Target, a bacterial phosphohistidine phosphatase: MDSYLILLRHAETQIGFRDHDRKLTKKGKSEGKKVAELLVNKYQNLRAISSTSKRTMQTSKFITDLLPGLKIDYLKELYLASSREMLDIIYEYSTYNKNIVCIGHNPGIHHLSLSLIKKSQIPQDLEIIKNKFPTSAMAVIKISENNWKNIYSNNNKLIEFIT

Starting binder, a nanobody: QVQLQESGGGLEQPGGSLRLSCATSGVTISSYFMGWYRQAPGKQRELVATFFNKDSTDYADFVEGRFTISRDNAKNTVYLQMNGLRPEDTAVYYCHADPKDLANLGGDEYWGQGTQVTVSS

This is the structural model for those sequences.
């Protein structure tokens, strides 16, 4: 059974006064729904962690709408987390035979994806992720040898990058 | 011994310009995702601009094309050119180094001490 790390950036967000409380745009809701459908249809045995911001909670809700039994751990420490903070939390929540979905923010989620990937199953996806990680984008990373300890080895494979 | 030292802040009028510099020692900036963050009083620190490879950058939405991040690898220095300054840009601006190789570099990020930018209302 493969172990996948799924890095999902929150959907497009309105401009607002308090950053933590900014809500998704109408376009963001549409795009967030689409990526949630792709995620749920392609990947099983999910464990989900998310930042506590409104935009990440709204994005993650599209996943639980499709999987009502999925519990999401909402973690303040993921709010605007650096790549290393995010990595340590992902490892803490890693479990044998579970895929991990992490709903978070740039630049940490983008920097982390670049730090983890040694090669890509789809060469074009590597070129895209090197240049951008837009809202609602999802990076699917296969963990080397299906062992979560190897996440720190930086020898993982990008399976796909959905933008 | 890692040091990130910001300079170039100061007092400016609306519509004015400033150029921030981040001189680094103890690290090679090409081994890091270099970036700029800001923090206004009573607010959370927020991204302004960052590199995610040699030639590619990302900016926060509030920048609206007014700021440009750049770097000089030979001088081990990162810059933020700030144009069209507004009172809401008033904040302490921090240089940030996020390691590209989390295993070999010990995984540590680094922050500068910050430089104050004040835009009069």
């Amino acid at each position: 059974m493969d172990s996948y790390l799924i890095l999902l950036r929150h959907a497009e967000t309105q401009i607002g006064f308090r950053d933590h409380d900014r809500k998704l745009t109408k376009k963001g809701k549409s795009e967030g729904k689409k990526v949630a459908e792709l995620l749920v249809n392609k990947y099983q045995n999910l464990r989900a962690i998310s930042s506590t911001s409104k935009r990440t909670m709204q994005t993650s809700k599209f996943i639980t709408d499709l999987l009502p039994g999925l519990k999401i751990d909402y973690l303040k420490e993921l709010y605007l987390a650096s790549s290393r903070e995010m990595l340590d939390i992902i490892y803490e929540y890693s479990t044998y035979n579970k895929n991990i979905v992490c709903i978070g923010h740039n630049p940490g989620i983008h920097h982390l994806s670049l730090s983890l990937i040694k090669k890509s199953q789809i060469p074009q996806d590597l070129e895209i992720i090197k240049n951008k990680f837009p809202t609602s984008a999802m990076a699917v990373i296969k963990i080397s040898e299906n062992n979560w300890k190897n996440i720190y080895s930086n020898n993982n494979k990008l399976i796909e990058f959905i933008t | 011994q890692v040091q990130l030292q910001e300079s170039g802040g100061g007092l400016e009028q609306p519509g004015g310009s400033l150029r921030l510099s981040c001189a680094t020692s103890g690290v090679t900036i090409s081994s890091y995702f270099m970036g700029w963050y800001r923090q206004a009083p009573g607010k959370q620190r927020e991204l302004v601009a960052t590199f995610f490879n040699k030639d590619s950058t990302d900016y926060a939405d509030f920048v609206e094309g007014r700021f440009t991040i750049s770097r000089d690898n030979a001088k081990n220095t990162v810059y933020l050119q700030m144009n069209g300054l507004r009172p809401e840009d008033t904040a302490v601006y921090y240089c940030h180094a996020d390691p590209k190789d989390l295993a070999n570099l010990g995984g540590d990020e680094y922050w500068g001490q910050g430089t104050q930018v004040t835009v009069s209302s």

The site is largely helical, including target Ser83, Arg84, Glu85, Leu87, Pro107, His110, His111, Leu114, Ser115 and Asn131, with Tyr79 and Ser82 in loops. Numbering is sequential along each chain, not by an antibody scheme. All structures here are models, and every effect on binding is a prediction drawn from them. Each round changes the incumbent, the best binder so far.

## Round 1: F33V

Q: Phe33, in the binder's CDR1, rests against target His111 and Leu114. What does F33V do?

A: The variant is predicted to bind far worse and has no reliable pose. Valine is hydrophobic but probably too short to replace the ring.

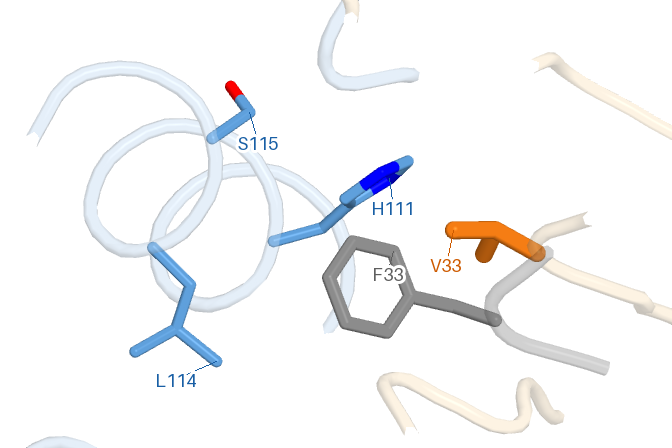
F33V near His111, Leu114 and Ser115, with the old side chain gray, the new one orange and target residues blue. The close-ups each come from a single predicted structure, whose polar contacts are dashed; the text counts only contacts that most of the models share.

## Round 2: L102A

Q: In CDR3, Leu102 lies against target Leu87 and Ser115. How does L102A fare?

A: The calculation strongly disfavors it, and its placement is uncertain. Trimming leucine to a methyl group likely leaves a gap beside Leu87.

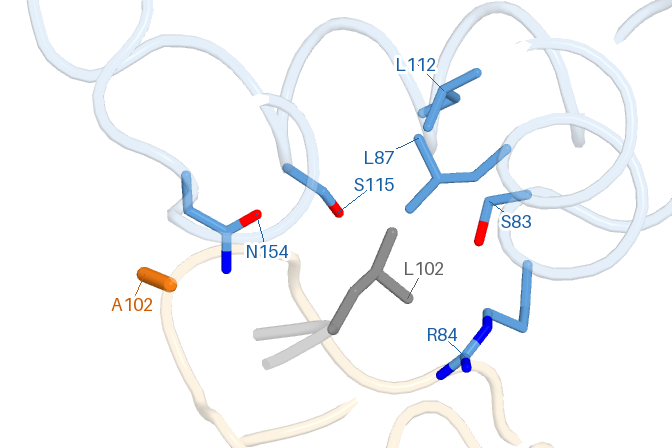
L102A laid onto the incumbent's pose, near Leu87 and Ser115.

## Round 3: T50V

Q: Thr50, in CDR2, touches target Pro107 and His111 and hydrogen-bonds to the histidine. What follows from T50V?

A: We expect a weaker binder, and no dependable pose emerges. Valine has threonine's shape without its hydroxyl, so the missing hydrogen bond is the likely cost.

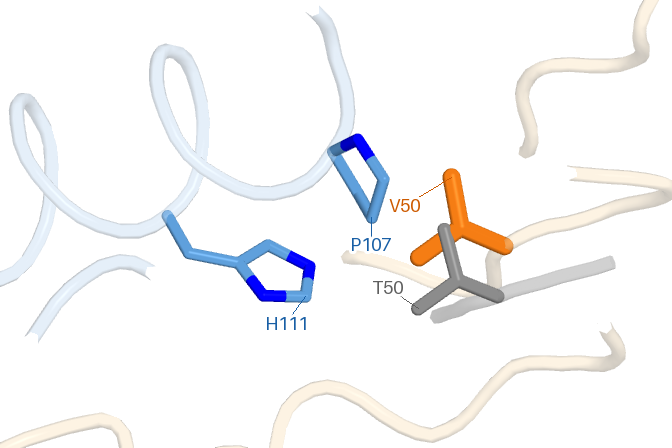
T50V beside Pro107 and His111.

## Round 4: K100D

Q: Lys100, in CDR3, makes a backbone hydrogen bond to target Ser115. Does K100D matter?

A: It is predicted to bind much worse, with no trustworthy pose. Aspartate could make the same backbone bond, so the contacts do not explain this. Its negative charge may suit the surroundings poorly.

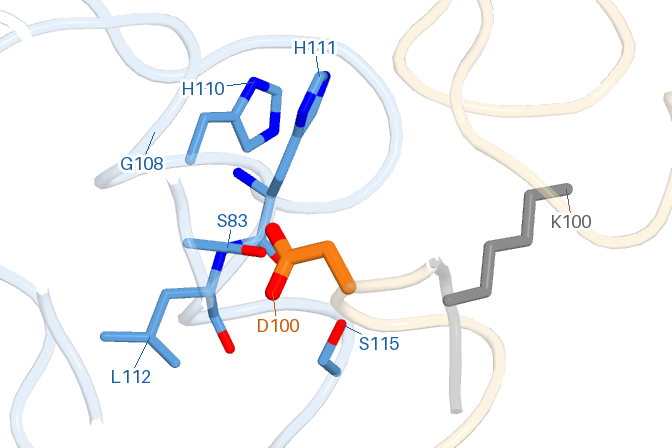
K100D laid onto the incumbent's pose, near His111, Leu112 and Ser115.

## Round 5: L102Q

Q: What if L102Q replaces the leucine that meets target Leu87 and Ser115?

A: A far weaker binder is expected, and the model cannot place it with confidence. Glutamine has enough length, but its polar amide is probably a poor partner for Leu87.

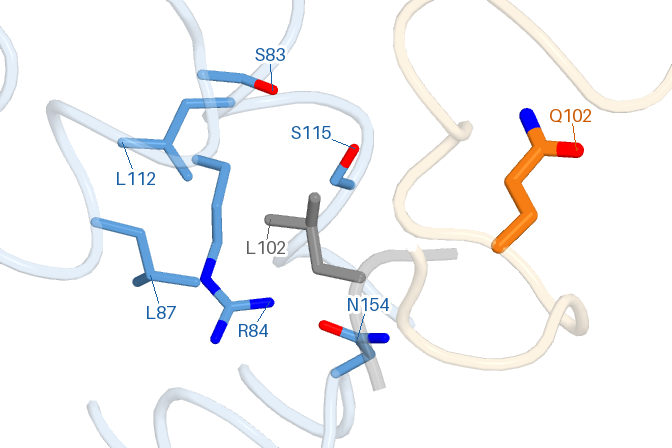
L102Q laid onto the incumbent's pose, near Leu87 and Ser115.

## Round 6: L102M

Q: And L102M, against the same target Leu87 and Ser115?

A: Predicted binding is about unchanged, so leucine stays. Methionine touches target Ser83, Arg84 and Leu87. Elsewhere, binder Phe52 leaves target Lys132, and binder Ser56 and Lys100 lose their bonds to target Asn131 and Ser115. A flexible hydrophobe seems acceptable, with gains and losses perhaps cancelling.

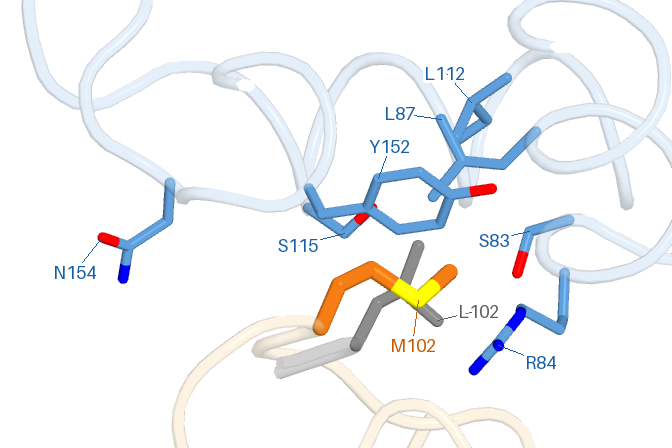
L102M beside Ser83, Arg84 and Leu87.

## Round 7: F33T

Q: How does F33T affect the spot where Phe33 meets target His111 and Leu114?

A: It is heavily disfavored by the calculation and yields no firm pose. Like valine, threonine is short and branched, and its hydroxyl apparently cannot make up for the ring.

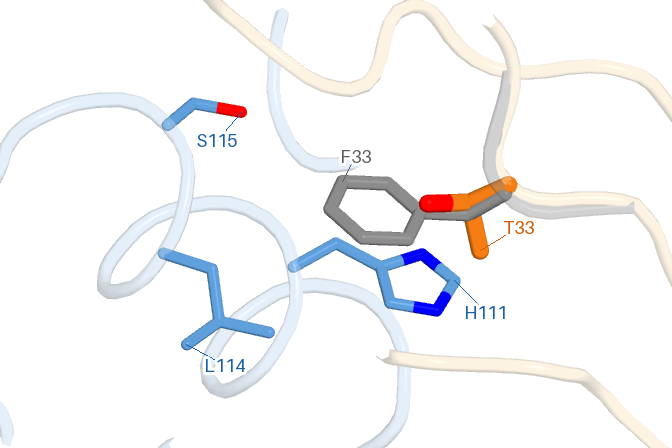
F33T laid onto the incumbent's pose, near His111 and Leu114.

## Round 8: L102F

Q: Leu102 still lies on target Leu87 and Ser115. What does L102F bring?

A: It is predicted to bind better and becomes the incumbent. The ring keeps both partners and adds target Ser83, Arg84 and Leu112, probably filling the space between the helices more completely. That seems to outweigh losing the Phe52 contact with target Lys132 and the bonds from binder Ser56 and Gly106 to target Asn131 and Arg84.

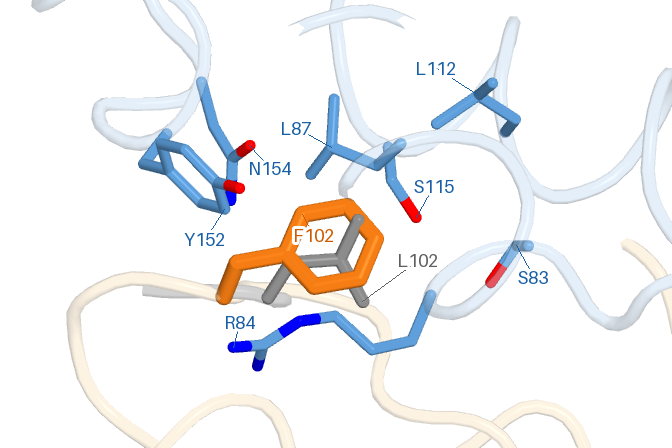
L102F among Ser83, Arg84, Leu87, Leu112 and Ser115.

## Round 9: E109Y

Q: In the incumbent's CDR3, Glu109 hydrogen-bonds to target Ser82 and sits near the like charge of target Glu85. What about E109Y?

A: We expect a much weaker binder, with no convincing pose. Any relief from repulsion may be outweighed by losing the Ser82 bond or accommodating a bulky ring.

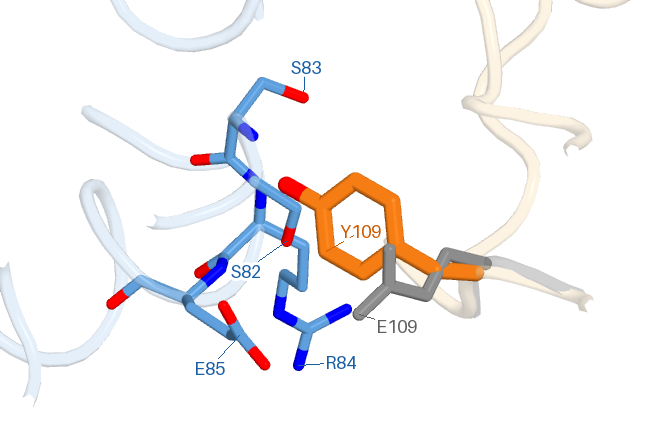
E109Y laid onto the incumbent's pose, near Ser82 and Glu85.

## Round 10: F102N

Q: Phe102 touches target Ser83, Arg84, Leu87, Leu112 and Ser115. What happens with F102N?

A: The calculation goes strongly against it and settles on no reliable pose. Asparagine is small and polar, likely combining the drawbacks of alanine and glutamine here.

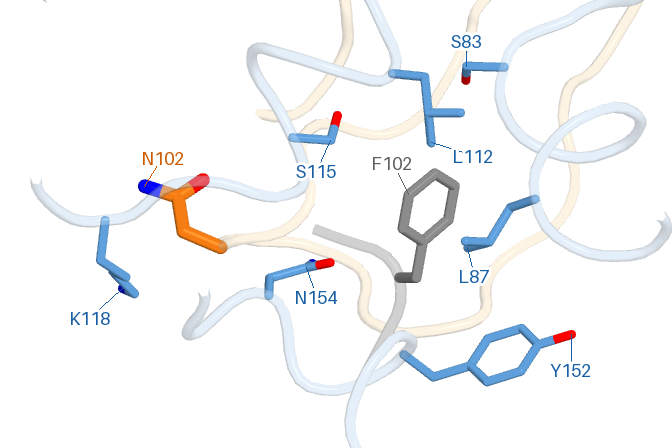
F102N laid onto the incumbent's pose, near Leu87, Leu112 and Ser115.

## Round 11: K100I

Q: Lys100 meets target Ser115 through its backbone. Does K100I make a difference?

A: A stronger binder is expected, and the change is carried forward. Ile100 makes the same backbone bond, so the contacts leave the gain unexplained. A branched, uncharged side chain may steady the loop in a way that lysine and aspartate do not.

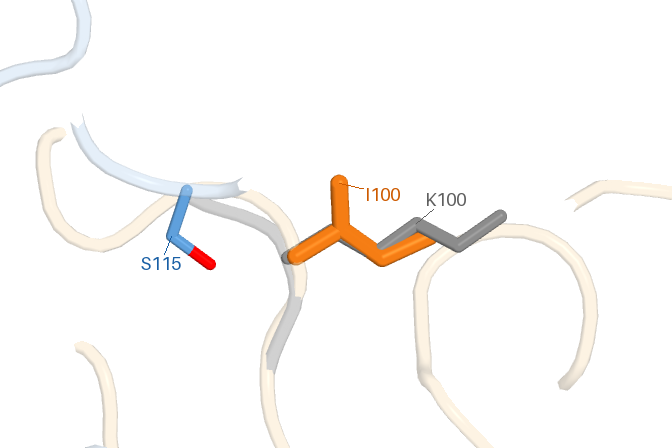
K100I beside Ser115.

## Round 12: F33Y

Q: What does F33Y do where Phe33 covers target His111 and Leu114?

A: It is predicted to bind worse, though the drop is smaller than with valine or threonine. Tyrosine keeps both contacts. The ring probably preserves the fit, while the hydroxyl may crowd the site or lack a partner.

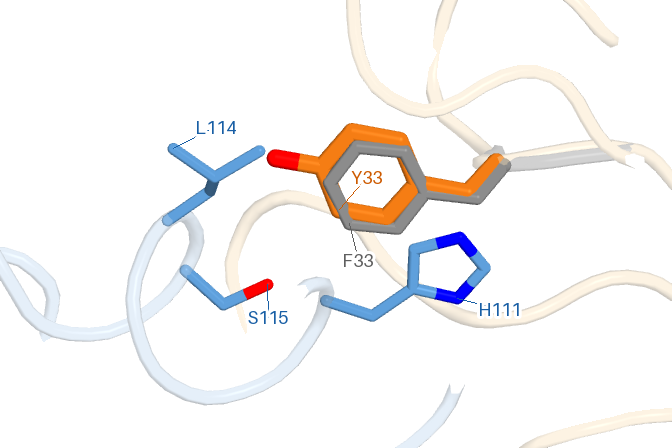
F33Y against His111 and Leu114.

## Round 13: E109L

Q: Glu109 bonds to target Ser82, close to target Glu85. How does E109L compare?

A: The calculation strongly disfavors it. Leucine only grazes those residues and cannot hydrogen-bond through its side chain. Taken with tyrosine, this suggests the carboxylate's bond is worth more than the nearby repulsion costs.

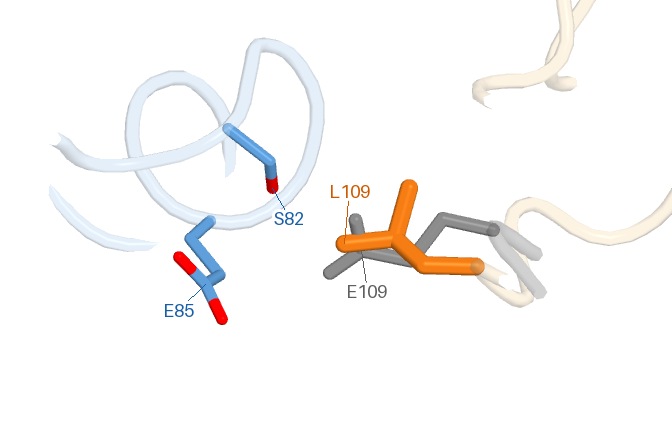
E109L near Ser82 and Glu85.

## Round 14: F52I

Q: Phe52, in CDR2, lies across target His110, Leu114, Lys130 and Asn131. What comes of F52I?

A: It is favored by the calculation and becomes the incumbent. Ile52 touches only His110, so added contact cannot be the reason. Perhaps the smaller side chain lets neighboring residues settle more comfortably.

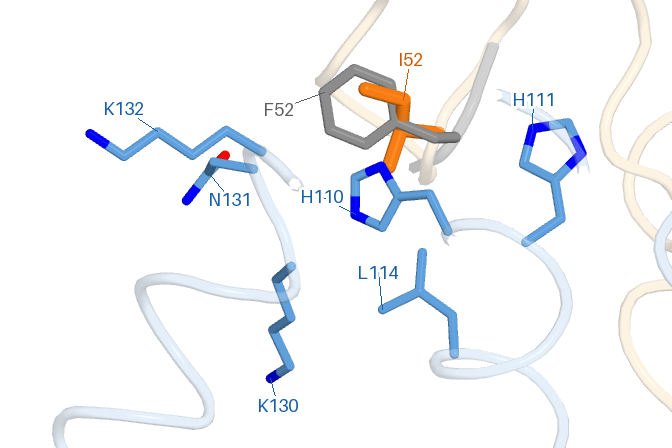
F52I near His110, Leu114, Lys130 and Asn131.

## Round 15: A103S

Q: Ala103, in CDR3, just brushes target Tyr152. What does A103S change?

A: Predicted binding stays about level, and alanine is kept. Serine is equally marginal in its contact with Tyr152, so the hydroxyl probably has little to engage.

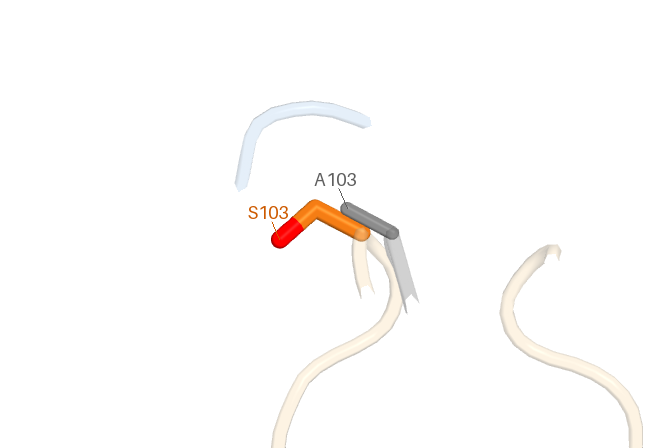
A103S, with no target residue close enough to draw.

## Round 16: S56N

Q: In this incumbent, Ser56 of CDR2 again hydrogen-bonds to target Asn131. How does S56N do?

A: The calculation has no real preference, so serine remains. Asparagine also bonds to Asn131, suggesting that either small polar side chain can serve.

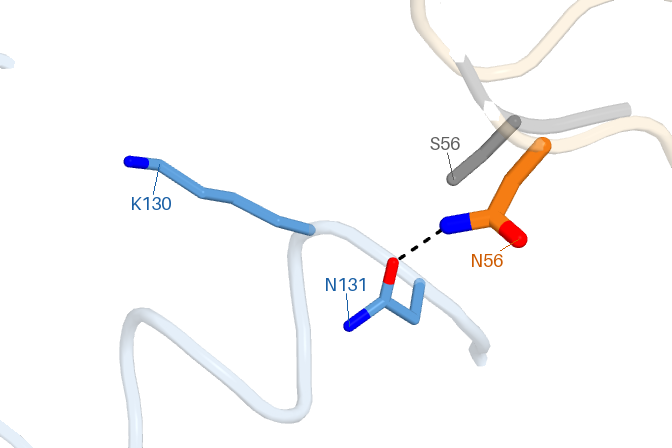
S56N beside Lys130 and Asn131.

## Round 17: F51L

Q: The backbone of Phe51, in CDR2, hydrogen-bonds to target His111. What is the effect of F51L?

A: It is expected to be a weaker binder and is dropped. Leu51 has no stable target contact. Binder Ser56 gains a bond to the backbone of target Asn131, but Phe102 loses touch with target Arg84. The Phe51 ring may support the binder's own shape, positioning its backbone for His111.

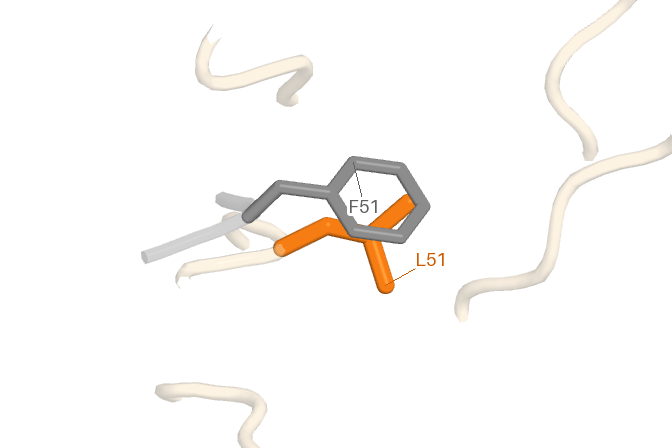
F51L, with no target residue close enough to draw.

## The final design

The best design overall carries F52I/K100I/L102F: QVQLQESGGGLEQPGGSLRLSCATSGVTISSYFMGWYRQAPGKQRELVATFINKDSTDYADFVEGRFTISRDNAKNTVYLQMNGLRPEDTAVYYCHADPIDFANLGGDEYWGQGTQVTVSS

It is predicted to bind far better than the start, with moderate confidence in the modeled interface.

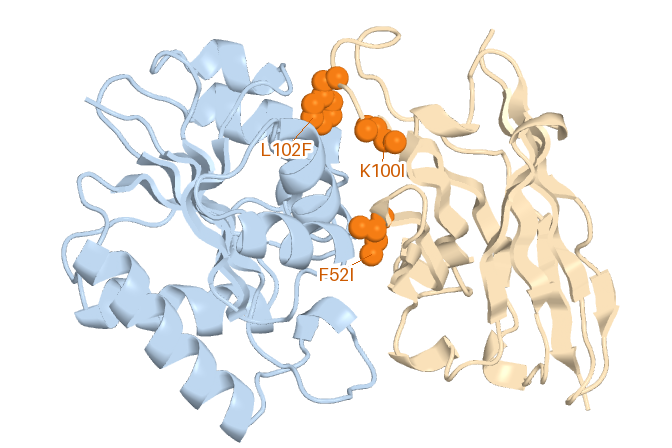
The final complex, with the target pale blue, the binder pale orange and the side chains of F52I/K100I/L102F as orange spheres.

## What this target wants

The predictions favor phenylalanine at binder position 33, over target His111 and Leu114, and at 102, against target Leu87 and Leu112. Short side chains are disfavored at both, as are amides at 102 and tyrosine at 33. At 52, isoleucine is preferred despite touching less.

Among the polar contacts, the calculation favors keeping Thr50 for target His111 and Glu109 for target Ser82, even with Glu85 nearby. Residues that bond through their backbone still matter: it prefers phenylalanine to leucine at 51, and isoleucine to lysine or, especially, aspartate at 100. Positions 56 and 103 tolerate the modest changes tried.

Other modeled contacts go untested, including binder Asp98 bonding to target Ser83 and His111, and binder Asp108 forming a salt bridge with target Arg84. Overall, the predictions favor well-fitted hydrophobic side chains against the helices, with the neighboring hydrogen bonds left in place.